# Shaping a minibinder against a DUF1311 protein

The target is a DUF1311 domain-containing protein from Alphaproteobacteria.

Target sequence: MIRKILAAALVAAPLSATSVLADADLGKEDSCKYQGQVMSAVQQARLDRVPQAQVEDTIRATSPDWPANFSNAIPQLTAHVYQMKRRDLKQYDLGEVFEAQCLENWEQIQTMKKNLADN

Starting binder: SERVRRVIEVLLEKARRFSGEPYEVFKRRVKELLKKYGKEISEKDLIELVIDLFFSVFENYFEEQRKQPSSGDAEYIRYISFKFQYELLRQQ

A model of the two together, with the target as the first chain:
Amino acid sequence: MIRKILAAALVAAPLSATSVLADADLGKEDSCKYQGQVMSAVQQARLDRVPQAQVEDTIRATSPDWPANFSNAIPQLTAHVYQMKRRDLKQYDLGEVFEAQCLENWEQIQTMKKNLADN
Amino acid sequence: SERVRRVIEVLLEKARRFSGEPYEVFKRRVKELLKKYGKEISEKDLIELVIDLFFSVFENYFEEQRKQPSSGDAEYIRYISFKFQYELLRQQ
């Protein structure tokens, strides 16, 4: 009886609450991971020779895990990626570069956000 | 004007990390923009104009750089990452 109370009270409820809070607390690490995943999907579409006009629909059809507003950038990212030199597309993992750049730029972006929102 | 200065400082620091002359172009045009509109529009609108100017200058720079046979895309990739982060910011 007491061993059941200790295990149930201490572990299960916090883990469930943590899972919900993780969805509500999308922060730097998850945002940058998702930004990398969006760019990785665009890069993969070009490597797979998806016609440029079909890239957004192709990616959205996979029902990606990232928040839906991240998909709004796909047309502009596609335009940039489809202009890149093939050599660079074969040399760079754009998803990894985007995630790293997102982490590096995070404080600058938050400063811009704060000053845009304040009156 | 403190909020405007903070955004300009962020963008100037970011611009300094790229090669070429777009840093000097951006810096000069920011000064012109502040002189023309500094007291005519809200701080929020002025900040938006400064940010739009940054991306206009650098988009034009990278468009010209990609016409060069020897140019690589390493700086360009860093640029579009920053632009993507800003675009997400605009969506909240």

Every structure and binding outcome here is a computed prediction; nothing comes from a laboratory measurement.

## Binder helix 1 and the aromatic residues of helix 4

Q: With the starting binder as the incumbent, does L11K+S70M help or hurt?

A: It hurts predicted binding badly. Binder L11, in helix 1, rests against target M112, while loop residue S70 only grazes target K85. The variant cannot be placed reliably, so its contacts are unknown. A charge at a hydrophobic contact is a plausible cause, though either swap could be responsible.

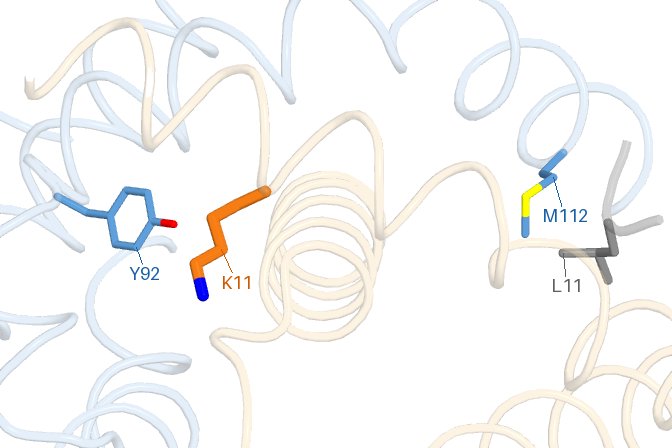
L11K laid onto the earlier design's pose near target Y92 and M112, with the old side chain gray, the new one orange and target residues blue. Throughout, dashed lines are the polar contacts of just the one model drawn; the text goes by what most predictions agree on, which may be fewer bonds.

Q: Does F84L+Q91E lose or gain affinity relative to the incumbent?

A: It loses predicted affinity. Binder F84, in helix 4, fills a largely hydrophobic pocket of target Q35, V38, A73, L77 and F98. The smaller leucine reaches only L77 and F98. Binder position 91 also gives up its hydrogen bond to target N69, so either loss might matter.

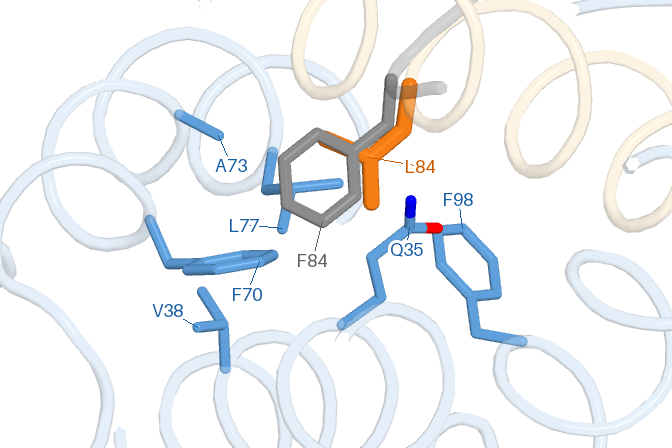
F84L among target Q35, V38, F70, A73, L77 and F98.

Q: Is F84W+Q91E affinity-enhancing, affinity-reducing or affinity-neutral?

A: Affinity-neutral, as modelled. Tryptophan keeps the pocket contacts and adds target F70, while binder E91 again lacks the bond to target N69. This variant differs from the previous one only at position 84, so here tryptophan outperforms leucine, probably by filling the pocket more completely.

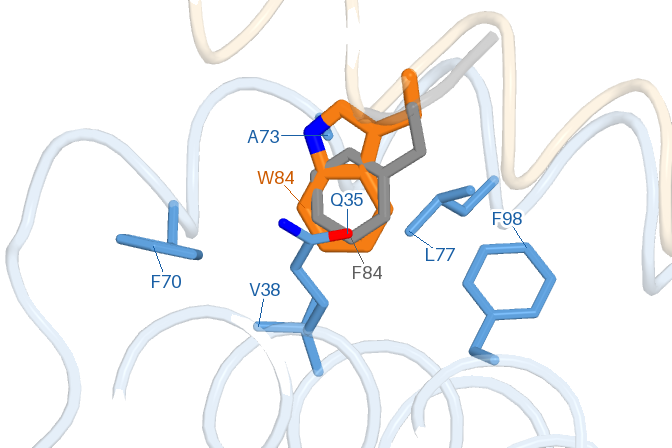
F84W among target Q35, V38, F70, A73, L77 and F98.

Q: Does R66W+F82L help or hurt?

A: It hurts greatly in the prediction. In binder helix 3, R66W trades a hydrogen bond to target Q83 for packing against Q83 and M84. In helix 4, F82 lies against target N105 and I109, which leucine scarcely reaches. Binder P69 also loses its backbone bond to target K85, leaving several possible causes.

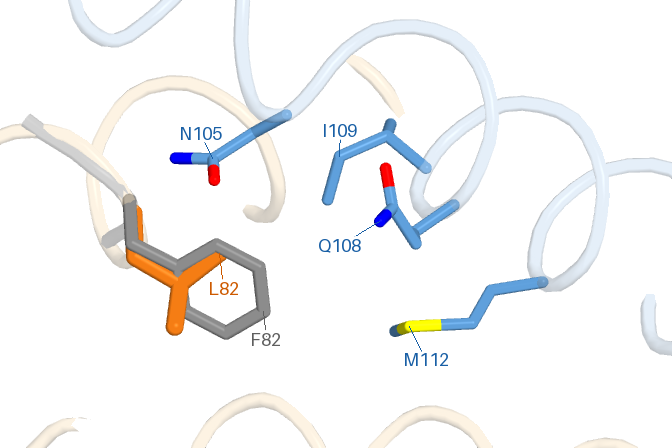
F82L beside target N105, Q108, I109 and M112.

## Around target H80 and F98

Q: Can you tell me whether E48L+I77T loses or gains affinity?

A: It gains predicted affinity and becomes the incumbent, so both swaps carry forward. In binder helix 3, L48 settles against target L116, which glutamate only brushed. In helix 4, T77 gives up isoleucine's contacts with target M84, Y92, L94 and V97, keeps F98 and hydrogen-bonds to H80. The leucine pairing and the new polar bond are both chemically sensible, but this trial cannot divide the credit.

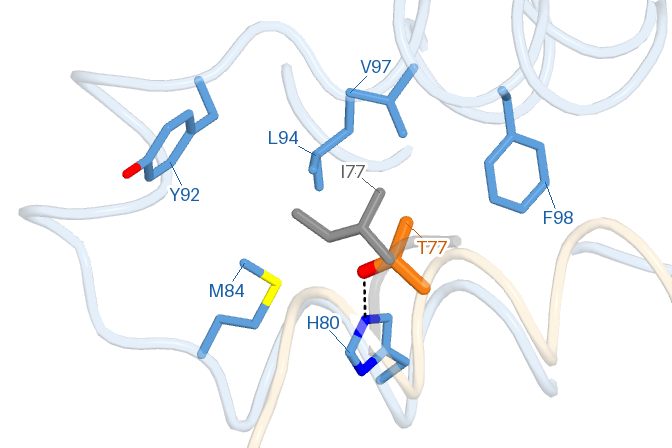
I77T with target H80, M84, Y92, L94, V97 and F98.

Q: How would you categorise K14Q+F84N?

A: Affinity-neutral, by prediction. Binder Q14 keeps lysine's hydrogen bond to target N105 and adds one to Q108. Binder N84 replaces the ring's extensive packing with a hydrogen bond to target Q35. The new bonds may offset that loss; evidently a ring at 84 is not always required.

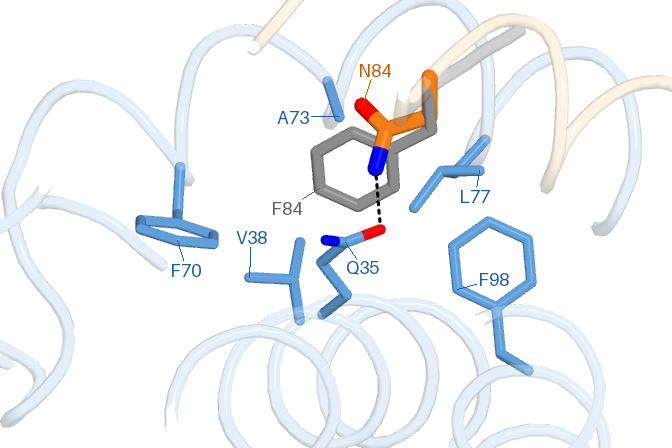
F84N among target Q35, V38, F70, A73, L77 and F98.

Q: Does L11Q+K83R help or hurt?

A: It hurts modelled binding severely. Binder position 11 largely loses its hold on target M112, as position 83 does on target Q76. Hydrogen bonds from binder K14 and T77 also vanish, although others form. Both polar replacements of L11 accompany large losses, suggesting this site needs a hydrophobic side chain.

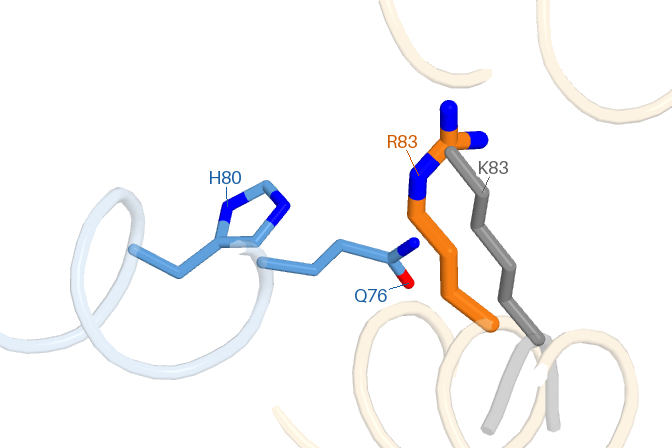
K83R beside target Q76 and H80.

Q: Would Y76K+S81T lose or gain affinity?

A: It loses a great deal of predicted affinity. Binder K76 stays against target H80, as tyrosine did, and bonds to Q83. Binder T81 keeps serine's contacts with target F98 and Q101 and adds C102. Yet binder F84 and L88 lose touch with target V38 and N69, respectively. Perhaps threonine's extra methyl nudges helix 4, or removing the tyrosine ring is costly.

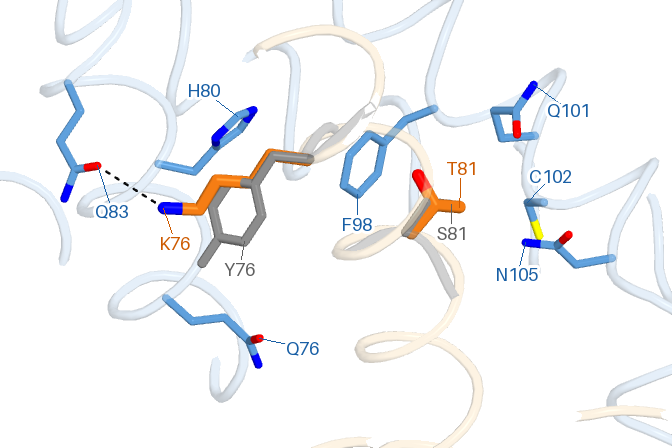
S81T and Y76K with target H80, Q83, F98, Q101 and C102.

## The binder's C-terminal end

Q: Which category fits E87D+Q92L: enhancing, reducing or neutral?

A: Neutral for computed affinity. Shortening binder E87 removes only a glancing contact with target Q76. At the binder's tip, Q92L exchanges a hydrogen bond to target K113 for packing against target D23 and A24, possibly an even trade.

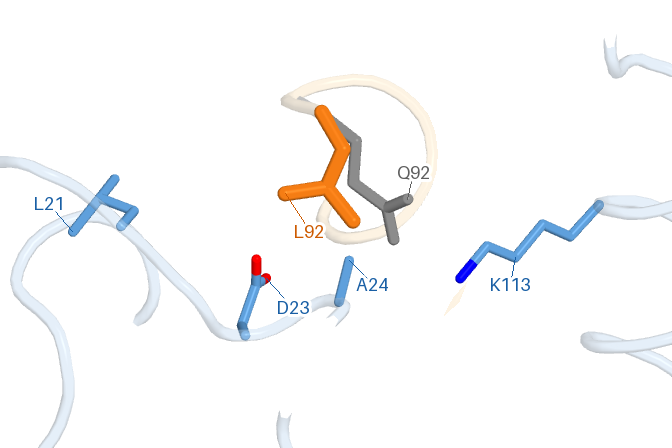
Q92L near target L21, D23, A24 and K113.

Q: Does Y86F+L89W help or hurt?

A: It hurts predicted binding. Binder F86 keeps target M112 and adds I109, but W89 shifts from target M112 toward L116 while retaining K113. Binder Q85 and Q92 lose hydrogen bonds, and I51 parts from target M112. Tryptophan may be too bulky here, though the missing tyrosine hydroxyl could also matter.

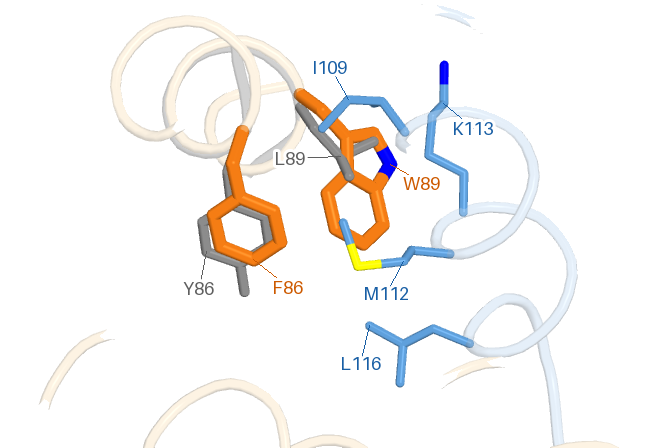
L89W and Y86F with target I109, M112, K113 and L116.

Q: Could you say whether F82Y+L89I loses or gains affinity?

A: Neither gain nor loss is predicted. Binder Y82 preserves the ring's contacts with target N105, I109 and M112. Binder I89 keeps target M112 and K113 and adds I109, while binder V10 and Y86 slip off M112. Similar size and chemistry probably make these swaps tolerable.

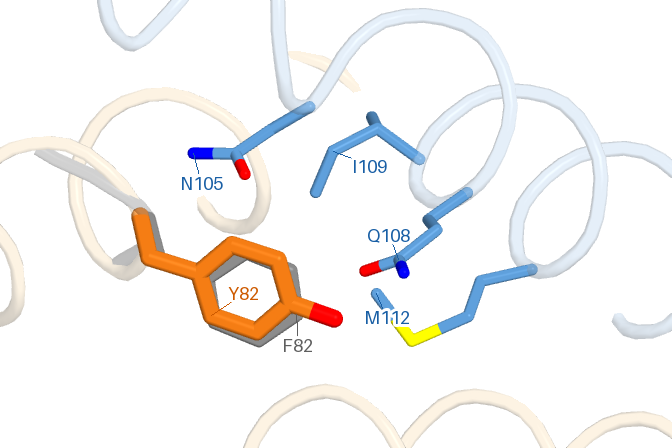
F82Y beside target N105, Q108, I109 and M112.

## The interface edges and the target's C-terminal helix

Q: How would you classify the effect of R3Q+D73N on affinity?

A: Affinity-neutral, as computed. Binder Q3 stays against target N115 but hydrogen-bonds to N119 instead of the N115 backbone. Binder D73 sits near the like-charged target D88, whereas asparagine bonds to it and meets target H80 and M84. Relieving that repulsion looks attractive, yet the pair brings no net benefit.

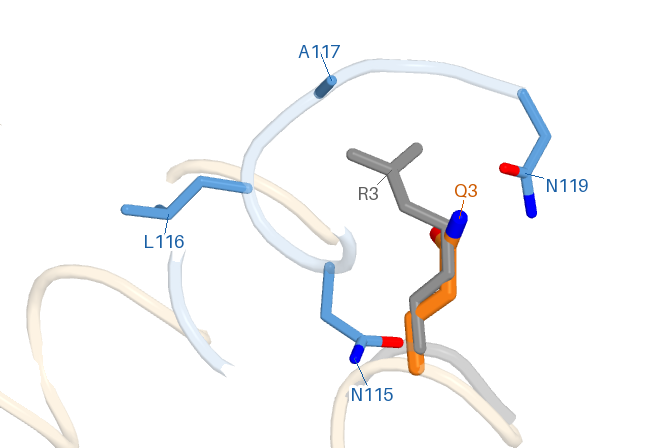
R3Q near target N115, L116, A117 and N119.

Q: Does E59N+T77L help or hurt?

A: Neither, in the prediction. Binder position 59, in helix 3, loses only a faint touch on target Q76. Binder L77 abandons target H80 and F98 for M84, Y92 and L94, while binder Y76 takes up a bond to H80. Position 77 seems to accept either polar bonding or hydrophobic packing.

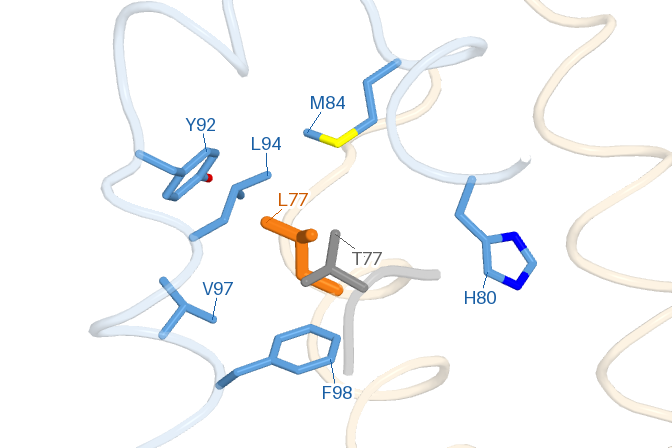
T77L with target H80, M84, Y92, L94, V97 and F98.

Q: Does F82L+L89F lose or gain affinity against the incumbent?

A: It loses modelled affinity. Binder L82 retains target N105 but lets go of I109 and M112. Binder F89, like tryptophan earlier, moves from target M112 toward L116. Both swaps thin the packing on this side of M112, which may explain the loss.

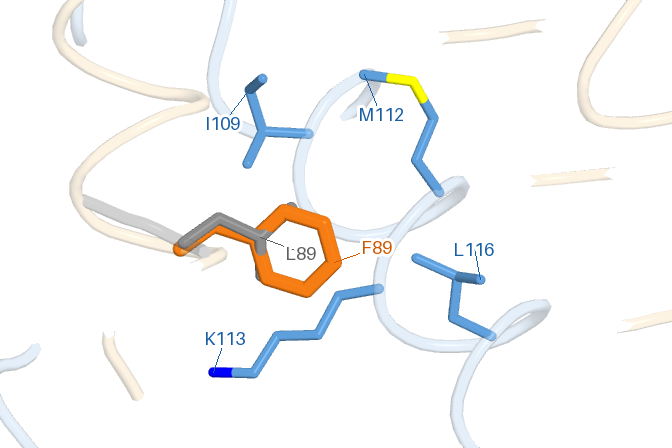
L89F beside target I109, M112, K113 and L116.

Q: Is I47H+F82L enhancing, reducing or neutral?

A: Strongly affinity-reducing, by prediction. In binder helix 3, H47 still meets target N115 and L116, though with a more polar side chain. Binder L82 hardly reaches target N105 and I109, and R3 loses its bond to the target backbone. Every trial containing F82L fares worse, which implicates the missing ring without isolating it.

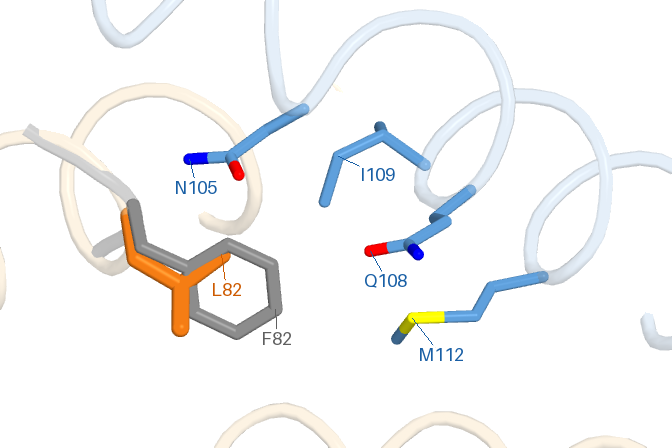
F82L with target N105, Q108, I109 and M112.

Q: Does R3K+E13D help or hurt?

A: Neither, as modelled. Both helix 1 swaps conserve charge. Binder K3 still leans on target N115 without arginine's hydrogen bond, and D13, like glutamate, only skims target Q108. The lost bond appears dispensable.

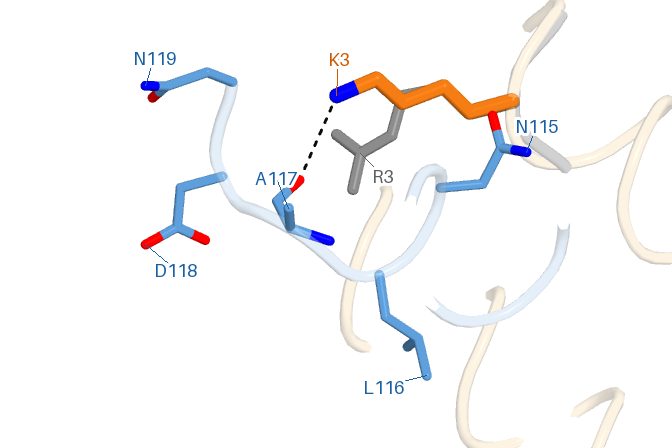
R3K near target N115, L116, D118 and N119.

## Binder helix 4 along target F98 to K113

Q: Would you expect G20E+L89M to lose or gain affinity?

A: It gains predicted affinity, and both swaps pass into the new incumbent. Binder M89 keeps target M112 and K113 and adds I109. Its flexible chain may fit especially well, but isoleucine reached the same residues without a gain. Binder position 20, in helix 2, has no lasting target contact before or after, although replacing glycine could steady that helix. The contacts alone do not settle which swap matters.

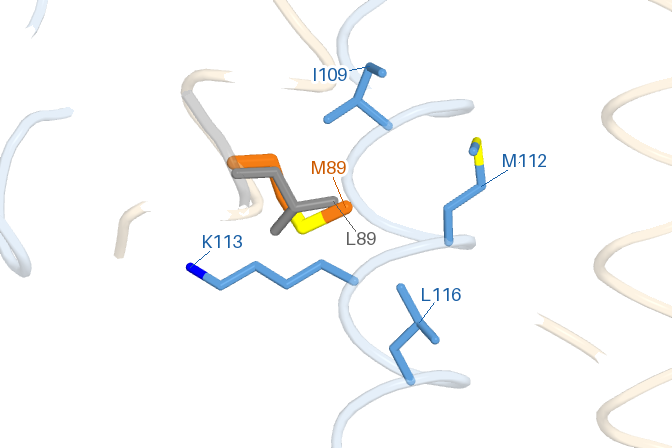
L89M beside target I109, M112, K113 and L116.

Q: How would you categorise S81T+F84N?

A: Affinity-reducing, as computed. Binder T81 meets target F98 and Q101 just as serine does. Binder N84 again trades pocket packing for a bond to target Q35, and Q91 loses its bond to target N69. F84N was tolerated alongside K14Q in the previous incumbent, so either S81T is costly or N84 depends on its context.

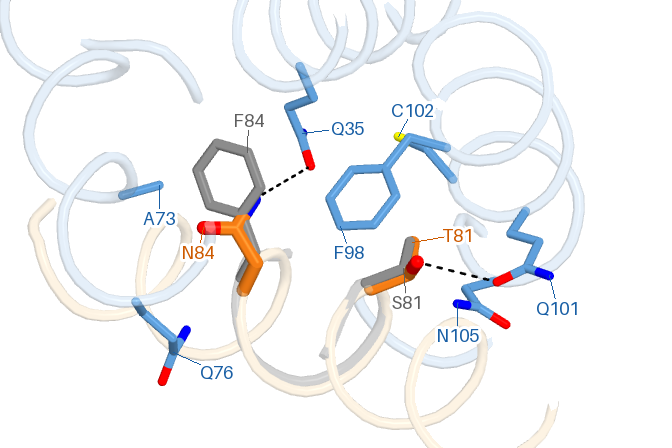
F84N and S81T with target Q35, A73, F98 and Q101.

Q: Does R3K+S81T help or hurt?

A: It hurts predicted binding. Binder K3 again lacks the bond to the target N115 backbone, T81 keeps target F98 and Q101, and F84 draws away from target V38. Since R3K was tolerated with E13D and every S81T variant loses, the likelier cause is threonine's branch crowding a close approach.

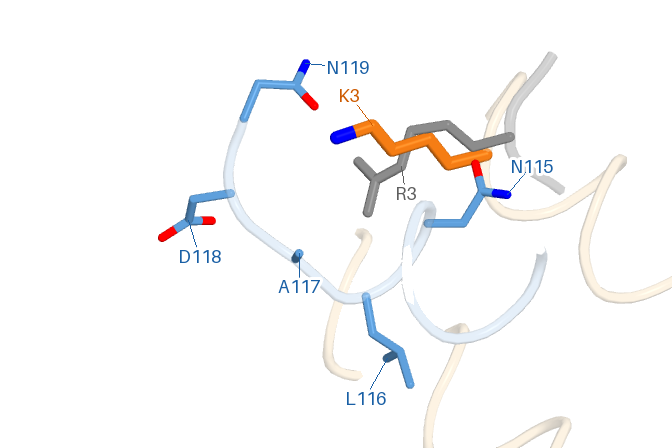
R3K with target N115, L116, D118 and N119.

## The whole interface

The best design overall carries G20E+E48L+I77T+L89M. It has a confidently modelled interface and is predicted to bind better than the starting binder.

Final binder: SERVRRVIEVLLEKARRFSEEPYEVFKRRVKELLKKYGKEISEKDLILLVIDLFFSVFENYFEEQRKQPSSGDAEYTRYISFKFQYELMRQQ

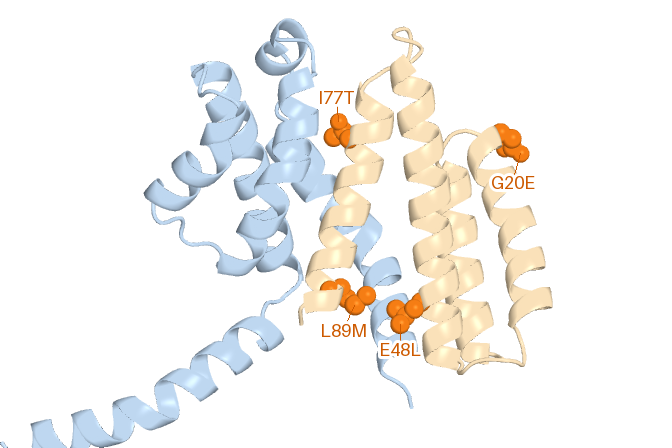
The final complex, with the target pale blue, the binder pale orange and side chains that differ from the start as orange spheres.

What does this target want from a binder? The predictions favor hydrophobic cover for target I109, M112 and L116, supplied by binder L11, I47, L48, I51, an aromatic ring at 82 and a medium-sized, nonaromatic side chain at 89. Methionine there, paired with E20, does best.

Along binder helix 4, they favor a small serine at 81 against target F98 and Q101, and phenylalanine or tryptophan in the pocket at 84, although asparagine passes in one context. Position 77 accepts threonine or an aliphatic residue, and positions 3, 13, 59, 73, 87 and 92 show room for change.

Because the swaps come in pairs, most cautions are inferences. The predictions disfavor polar residues at binder position 11, threonine at 81, leucine at 82 or 84, and bulky rings at 89.